Mutating a nanobody against the DinI-like protein MsgA

The target was MsgA from Vibrio tapetis: MRVEMMVQKDKLPKNGLSLITVELEKRLHGIFPDAKVRVRAGTSNRLDIYAHKDKKTLANNIVEQAFNEADEWLFSES

The starting binder was a nanobody (VHH): EVQLVESGGGVVQPGGSLRLSCAASGFHFEFHSMSWVRQAPGKGPEWVSAISMFGNLTYYADSVKGRFTISRDNSKNTLYLQMNSLRPEDTALYYCAKDKGVASRGNYKISSQGTLVTVSS

Backbone model:
């Protein structure tokens, strides 16, 4: 499984790309231990998941849930 | 502070259309899934629609499928609901909210005034 993501950099905290990579790999490795996450800066938010159809749905849900909780791991204070 | 300001409501005849807007501030709008929720007179809140932070996944209650379209513009921190083929039963106060996933869609904290949609002949 490969997860390719573009994120608007001007909205990210310091080290935001690394924080996203670590958090998504942590959550995905619980079910997909060989998942590779690449996150790059861009002008828009984009998500592409390269996997078998049944696995794409579950992986999309994992990513959405991570960002629903982003105040806890991406925008946490100090 | 989180602020959500809805607009675009009004009075329309059955079969008519309205486009609702929700201006968001005080949080990272572009990293949150968003929902529209409505409350009819004398009833509890009813979830209407949701859209993912990437804009590629949209969800609708059965009562509005095929008639309503949710969208977002992250550059403007704005959420939209295009409502077509409106019916009297769509009459409600419409709110936007942060969507916390399917499990939370029945239990929203409403922290805004909403925009009133009235569908009557």
């Amino acid at each position: 499984m490969r997860v390719e993501m573009m994120v608007q950099k001007d909205k990210l905290p310091k080290n935001g790309l690394s924080l996203i990579t670590v958090e998504l790999e942590k959550r995905l490795h619980g079910i997909f231990p060989d998942a590779k996450v690449r996150v790059r800066a861009g002008t828009s938010n984009r998500l592409d998941i390269y996997a078998h159809k049944d696995k794409k749905t579950l992986a999309n849900n994992i990513v959405e849930q991570a960002f629903n909780e982003a105040d806890e791991w991406l925008f946490s204070e100090s | 502070e989180v602020q959500l300001v809805e607009s675009g409501g009004g009075v329309v005849q059955p079969g008519g259309s309205l486009r609702l807007s929700c201006a968001a501030s005080g949080f990272h709008f572009e990293f949150h899934s968003m929902s529209w929720v409505r409350q009819a007179p004398g009833k509890g809140p009813e979830w209407v629609s949701a859209i993912s932070m990437f804009g590629n996944l949209t969800y609708y209650a059965d009562s509005v499928k095929g008639r309503f379209t949710i969208s977002r513009d992250n550059s403007k921190n704005t959420l939209y609901l295009q409502m077509n083929s409106l019916r009297p039963e769509d009459t409600a106060l419409y709110y936007c909210a942060k969507d916390k996933g399917v499990a939370s869609r029945g239990n929203y904290k409403i922290s805004s005034q909403g925009t009133l949609v009235t569908v009557s002949s």

The site spanned target strands carrying M5, V7, R46 and L47, helical residues including K11, E64, F67 and D71, and loop residues including N45 and F75. Numbering is sequential along each chain and follows no antibody scheme. Every structure and binding outcome here was computed, not measured. Each mutant was made from the best binder so far, the incumbent, and its mutations were kept only if it did better.

The first mutant was E30W+F54K. Binder E30 had touched target K11 and made a backbone hydrogen bond to N45, while binder F54 lay against target M5, N45, R46, L47 and V63. With these mutations, affinity was predicted to decrease. The mutant could not be placed reliably on the target. A charge among largely nonpolar neighbours was a plausible cause, although the bulky tryptophan may have contributed.

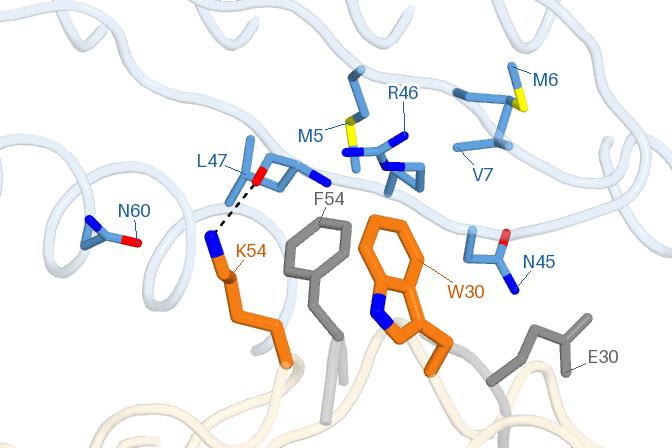
E30W+F54K is shown near target M5, N45, R46 and L47, with old side chains gray, new ones orange and target residues blue. The close-ups each come from a single predicted structure, whose polar contacts are dashed; the text counts only contacts that most of the models share.

V102P changed a binder residue with no lasting target contact. Versus the incumbent, this mutant was probably an equally good binder. The proline only grazed target E64, apparently too peripheral to matter.

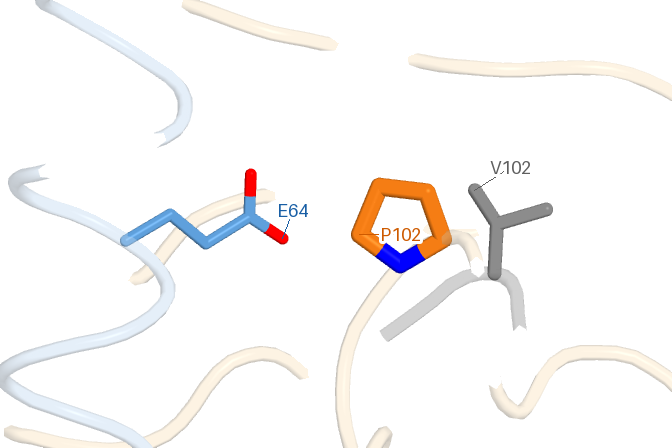
V102P is shown beside target E64.

F31R+F54M replaced two rings: F31, which had rested on target V7, K11, L12, F67 and F75, and F54, which lay against the strands. Predicted affinity was preserved, in a shifted pose. Binder R31 still touched target F67 and F75, adding a salt bridge to D71 and a backbone hydrogen bond to N68. Binder M54 held the strands but lost target V63. These long side chains probably retained some packing, with new polar bonds making up the difference.

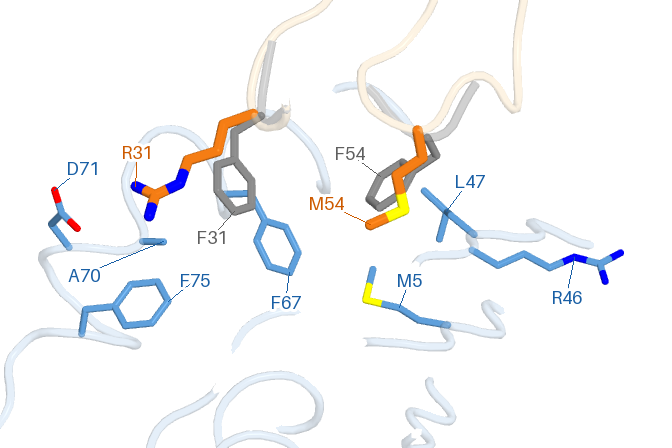
F31R+F54M is shown near target M5, L47, F67, D71 and F75, with the old binder laid onto the new pose.

G101S altered a glycine that brushed target N68. The computed verdict was neutral. Serine brushed the same residue, so its hydroxyl seemed to add little.

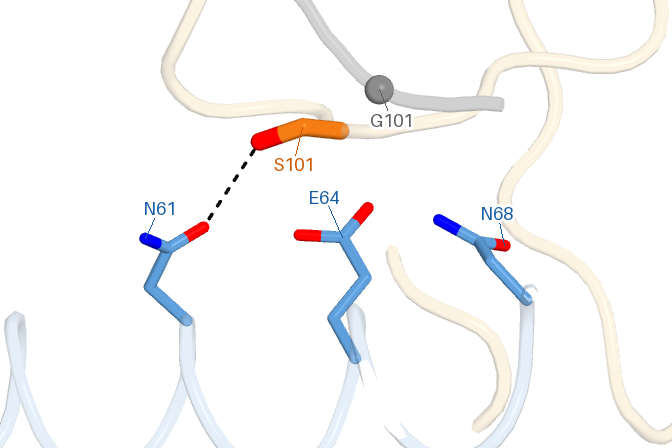
G101S is shown with target N61, E64 and N68.

F31N exchanged the ring lying among target V7, K11, L12, F67 and F75 for an amide. With this mutation, affinity was expected to fall. No dependable binding pose emerged. Asparagine probably offered too little nonpolar surface for target F67 and F75, and lacked arginine's reach and charge.

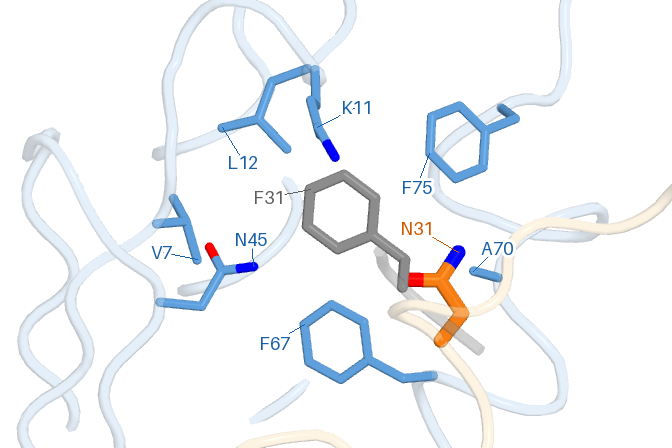
F31N is shown among target V7, K11, L12, F67 and F75.

F54N+K100N changed the ring on the target strands and a lysine that skimmed target Q65 and N68. Versus the incumbent, this was probably the weaker binder. Its position on the target was uncertain. Lost hydrophobic packing at binder position 54 seemed the likelier cause, though neither mutation was tested alone.

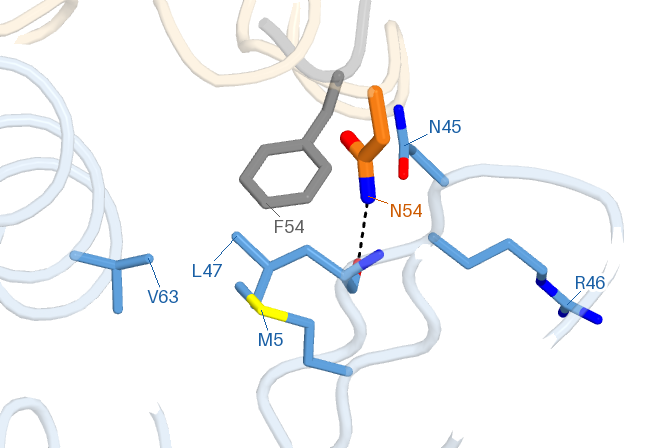
F54N is shown with target M5, N45, R46, L47 and V63.

In H28Y+L57N, the original histidine had touched target F75 and the leucine target N60. Modelled affinity held steady. Binder Y28 lay against target K11 and F75, and binder N57 hydrogen-bonded to target N60 and E64. Further polar bonds appeared elsewhere, while binder F31 lost target V7. Surface hydrogen bonds compete with water, which may explain the lack of net benefit.

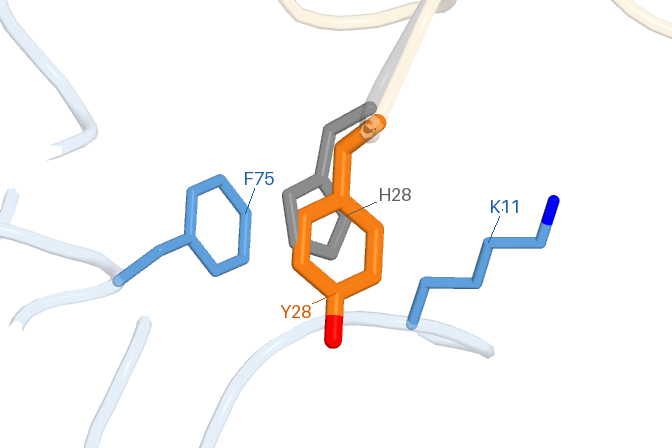
H28Y is shown beside target K11 and F75.

F31Y+D99N added a hydroxyl to the ring spanning target V7, K11, L12, F67 and F75, and neutralized an aspartate in slight contact with target N68. The predicted result was a tie. Binder Y31 kept only target F67 and F75, and binder N99 made no persistent contact. A new backbone hydrogen bond between binder S33 and target N68 may have offset the reduced packing.

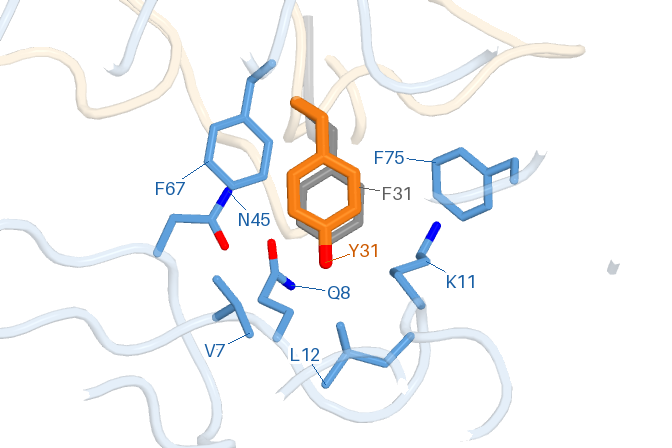
F31Y is shown among target V7, K11, L12, F67 and F75.

T58A+S104T changed two residues without stable target contacts. Affinity was predicted to stay put. Neither replacement engaged the target, consistent with both lying outside the interface.

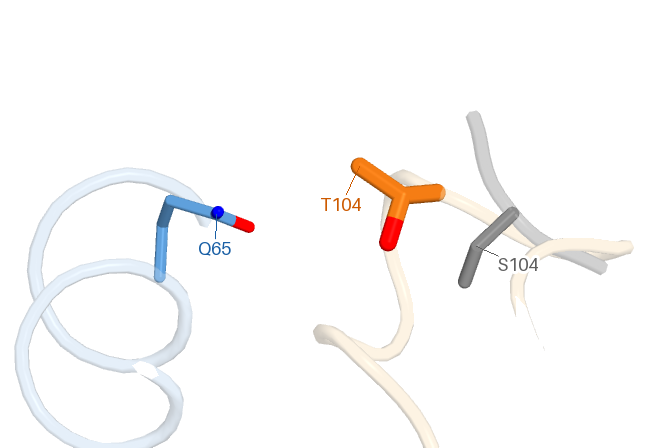
S104T is shown near target Q65, with the old binder laid onto the new pose.

G55E placed a side chain where glycine had made no regular contact. Versus the incumbent, it was predicted to be the stronger binder, and it took over that role. Binder E55 formed a backbone-to-backbone hydrogen bond with target N45. Alongside it, binder N56 bonded to the backbone of target L47, and binder F54 reached target F67. Since glutamate bonded through its main chain, the benefit may have come from restraining a flexible loop more than from adding charge.

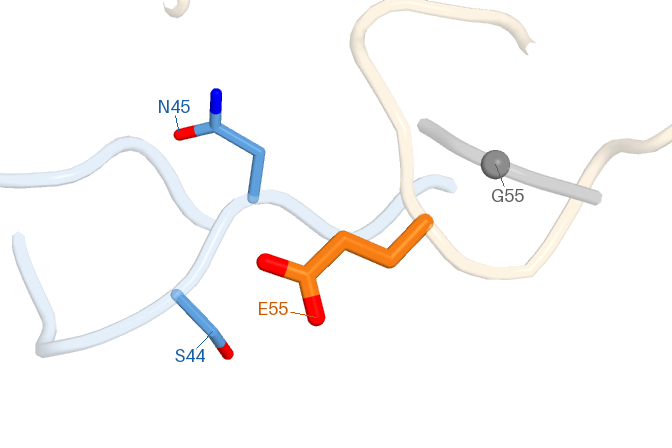
G55E is shown beside target S44 and N45.

F54T+G101D was made on this G55E background. Binder F54 had contacted target M5, N45, R46, L47, V63 and F67, while binder G101 grazed target E64 and N68. Predicted affinity slipped. The threonine reached only target N45 and R46, the aspartate found no steady partner, and both hydrogen bonds gained with G55E vanished. Threonine was probably too small to seat the loop, although a carboxylate near target E64 could also have hurt.

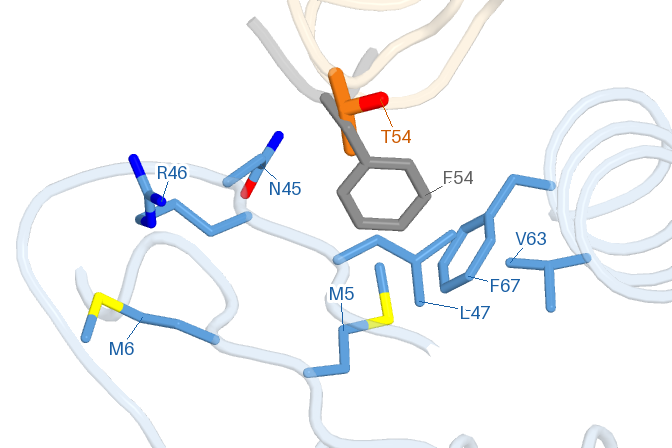
F54T is shown with target M5, N45, R46, L47, V63 and F67.

M53H replaced a methionine resting on target N45 and F67. The computed verdict was neither gain nor loss. Histidine kept both contacts and hydrogen-bonded to target N45, but binder E30 lost its bond to that residue. These and other exchanges apparently cancelled out.

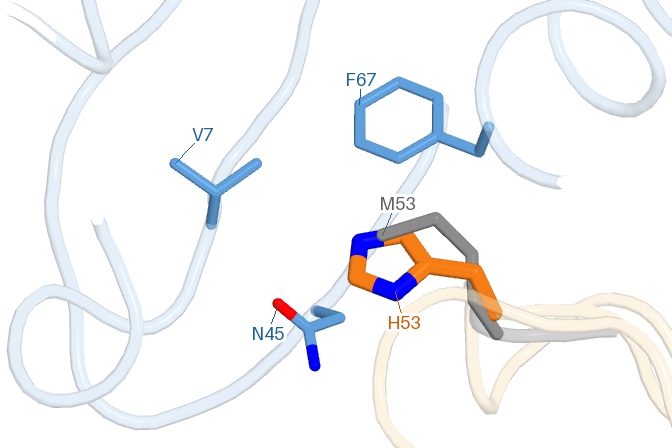
M53H is shown near target V7, N45 and F67.

H28R+F31Y changed the histidine on target F75 and the phenylalanine on target V7, K11, L12, F67 and F75. With this pair, affinity was predicted to increase, and both mutations joined G55E in the incumbent. Binder R28 kept target F75 and formed a salt bridge with D71. Binder Y31 lay against target F67, L74 and F75 and hydrogen-bonded to the K11 backbone. The earlier tie for F31Y+D99N suggested that arginine mattered, but did not separate the two contributions.

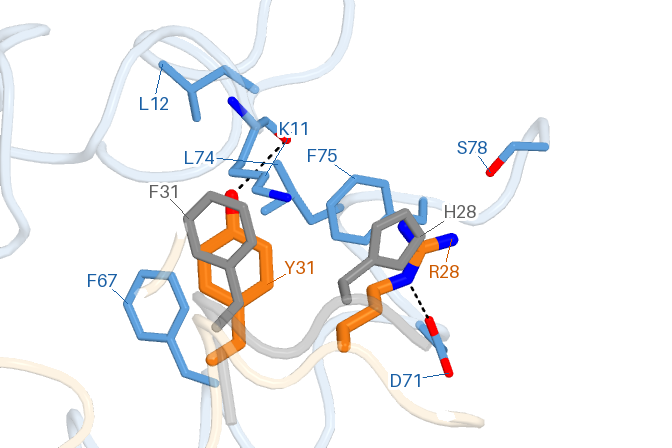
H28R+F31Y is shown with target K11, F67, D71, L74 and F75.

R28Y then replaced the arginine that engaged target D71 and F75. Versus the incumbent, this was probably a far weaker binder. Binder Y28 touched only target K11. Binder Y31 gained target Q8 and L12 but lost F67 and its bond to K11. Tyrosine had earlier been tolerated in place of histidine, so the drop likely reflected losing arginine's salt bridge and its support for the nearby ring.

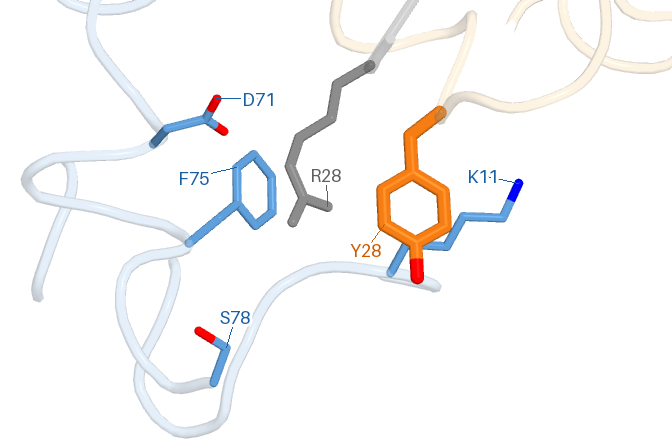
R28Y is shown near target K11, D71 and F75.

In S52D+M53F, the serine had hydrogen-bonded to target E64 and the methionine had touched target N45 and F67. Modelled affinity dropped sharply. Binder D52 had no stable partner, and although binder F53 lay against target E64 and F67, its neighbour F54 lost target V63 and F67. Repulsion between carboxylates, crowding by the new ring, or both could have been responsible.

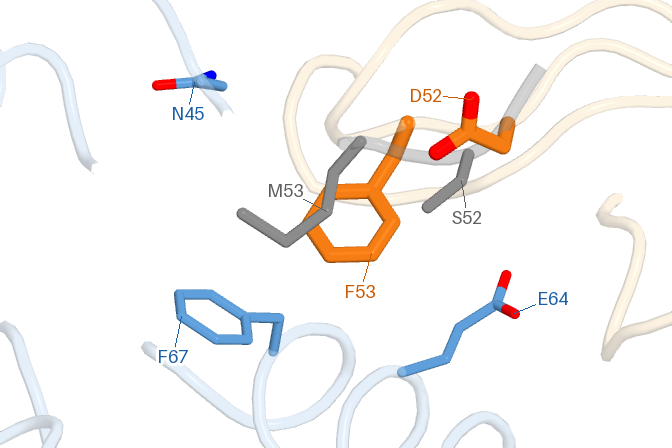
S52D+M53F is shown with target N45, E64 and F67.

F54I put a branched aliphatic side chain where the ring had stretched from the target strands to V63 and F67. The computed verdict was a large loss. Isoleucine touched only target R46 and L47, and binder Y31, N56 and L57 also shed contacts. Hydrophobicity alone seemed insufficient: this position probably needed reach as well, which methionine had partly supplied.

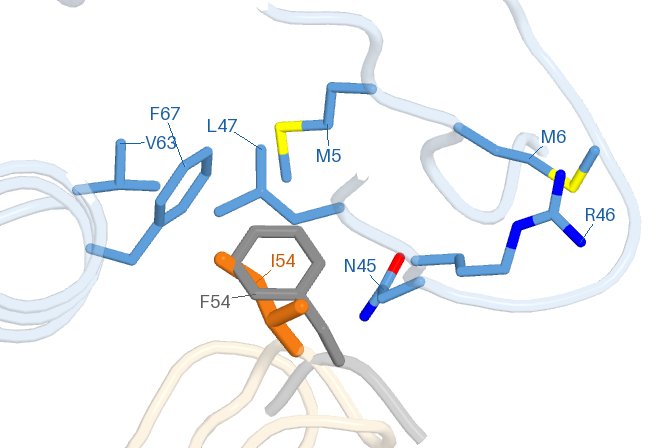
F54I is shown among target M5, N45, R46, L47, V63 and F67.

E30S shortened the residue that touched target K11 and made a backbone hydrogen bond to N45. With this mutation, affinity was predicted to rise, and the mutant became the incumbent. Serine kept both interactions, while binder Y31 gained packing against target V7 and K11. The smaller side chain may have let the adjacent ring settle closer.

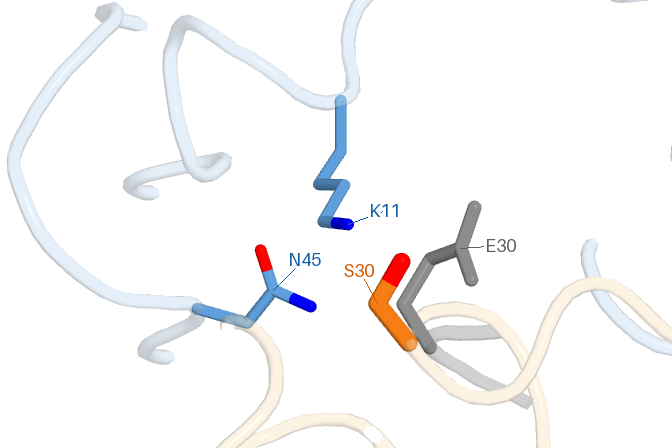
E30S is shown beside target K11 and N45.

The best design thus carried H28R+E30S+F31Y+G55E. It had a confidently modelled interface and was predicted to bind far better than the starting nanobody.

Its sequence was: EVQLVESGGGVVQPGGSLRLSCAASGFRFSYHSMSWVRQAPGKGPEWVSAISMFENLTYYADSVKGRFTISRDNSKNTLYLQMNSLRPEDTALYYCAKDKGVASRGNYKISSQGTLVTVSS

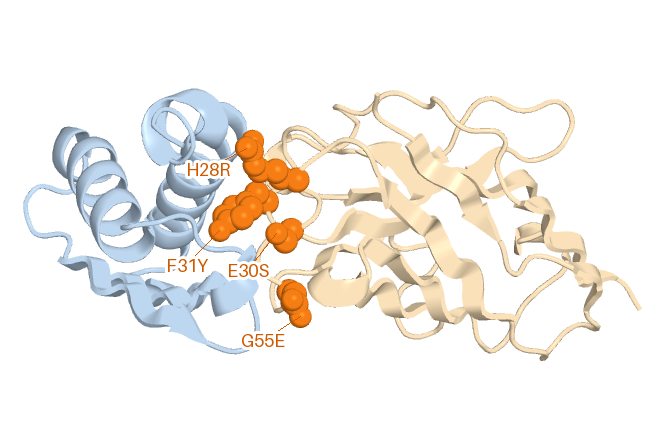
The final complex is shown with the target pale blue, the binder pale orange and the side chains changed by H28R+E30S+F31Y+G55E as orange spheres.

Overall, the predictions favored a binder with two aromatic anchors. One was F54, bridging the target strands and the helix at V63 and F67. Beside it they favored E55 over glycine, with a backbone bond to target N45. The other was the ring at binder position 31, tyrosine in the best design, against target F67, L74 and F75. It did best with a small serine at 30 and an arginine at 28 paired with target D71. Binder position 53 accepted methionine or histidine, and the substitutions at 58, 102 and 104 made little difference.

The predictions argued against isoleucine at binder position 54, asparagine at 31, and exchanging R28 for tyrosine. Less directly, because the evidence came from paired mutations, they also disfavored polar or charged residues at 54, and an acid at 52 combined with phenylalanine at 53.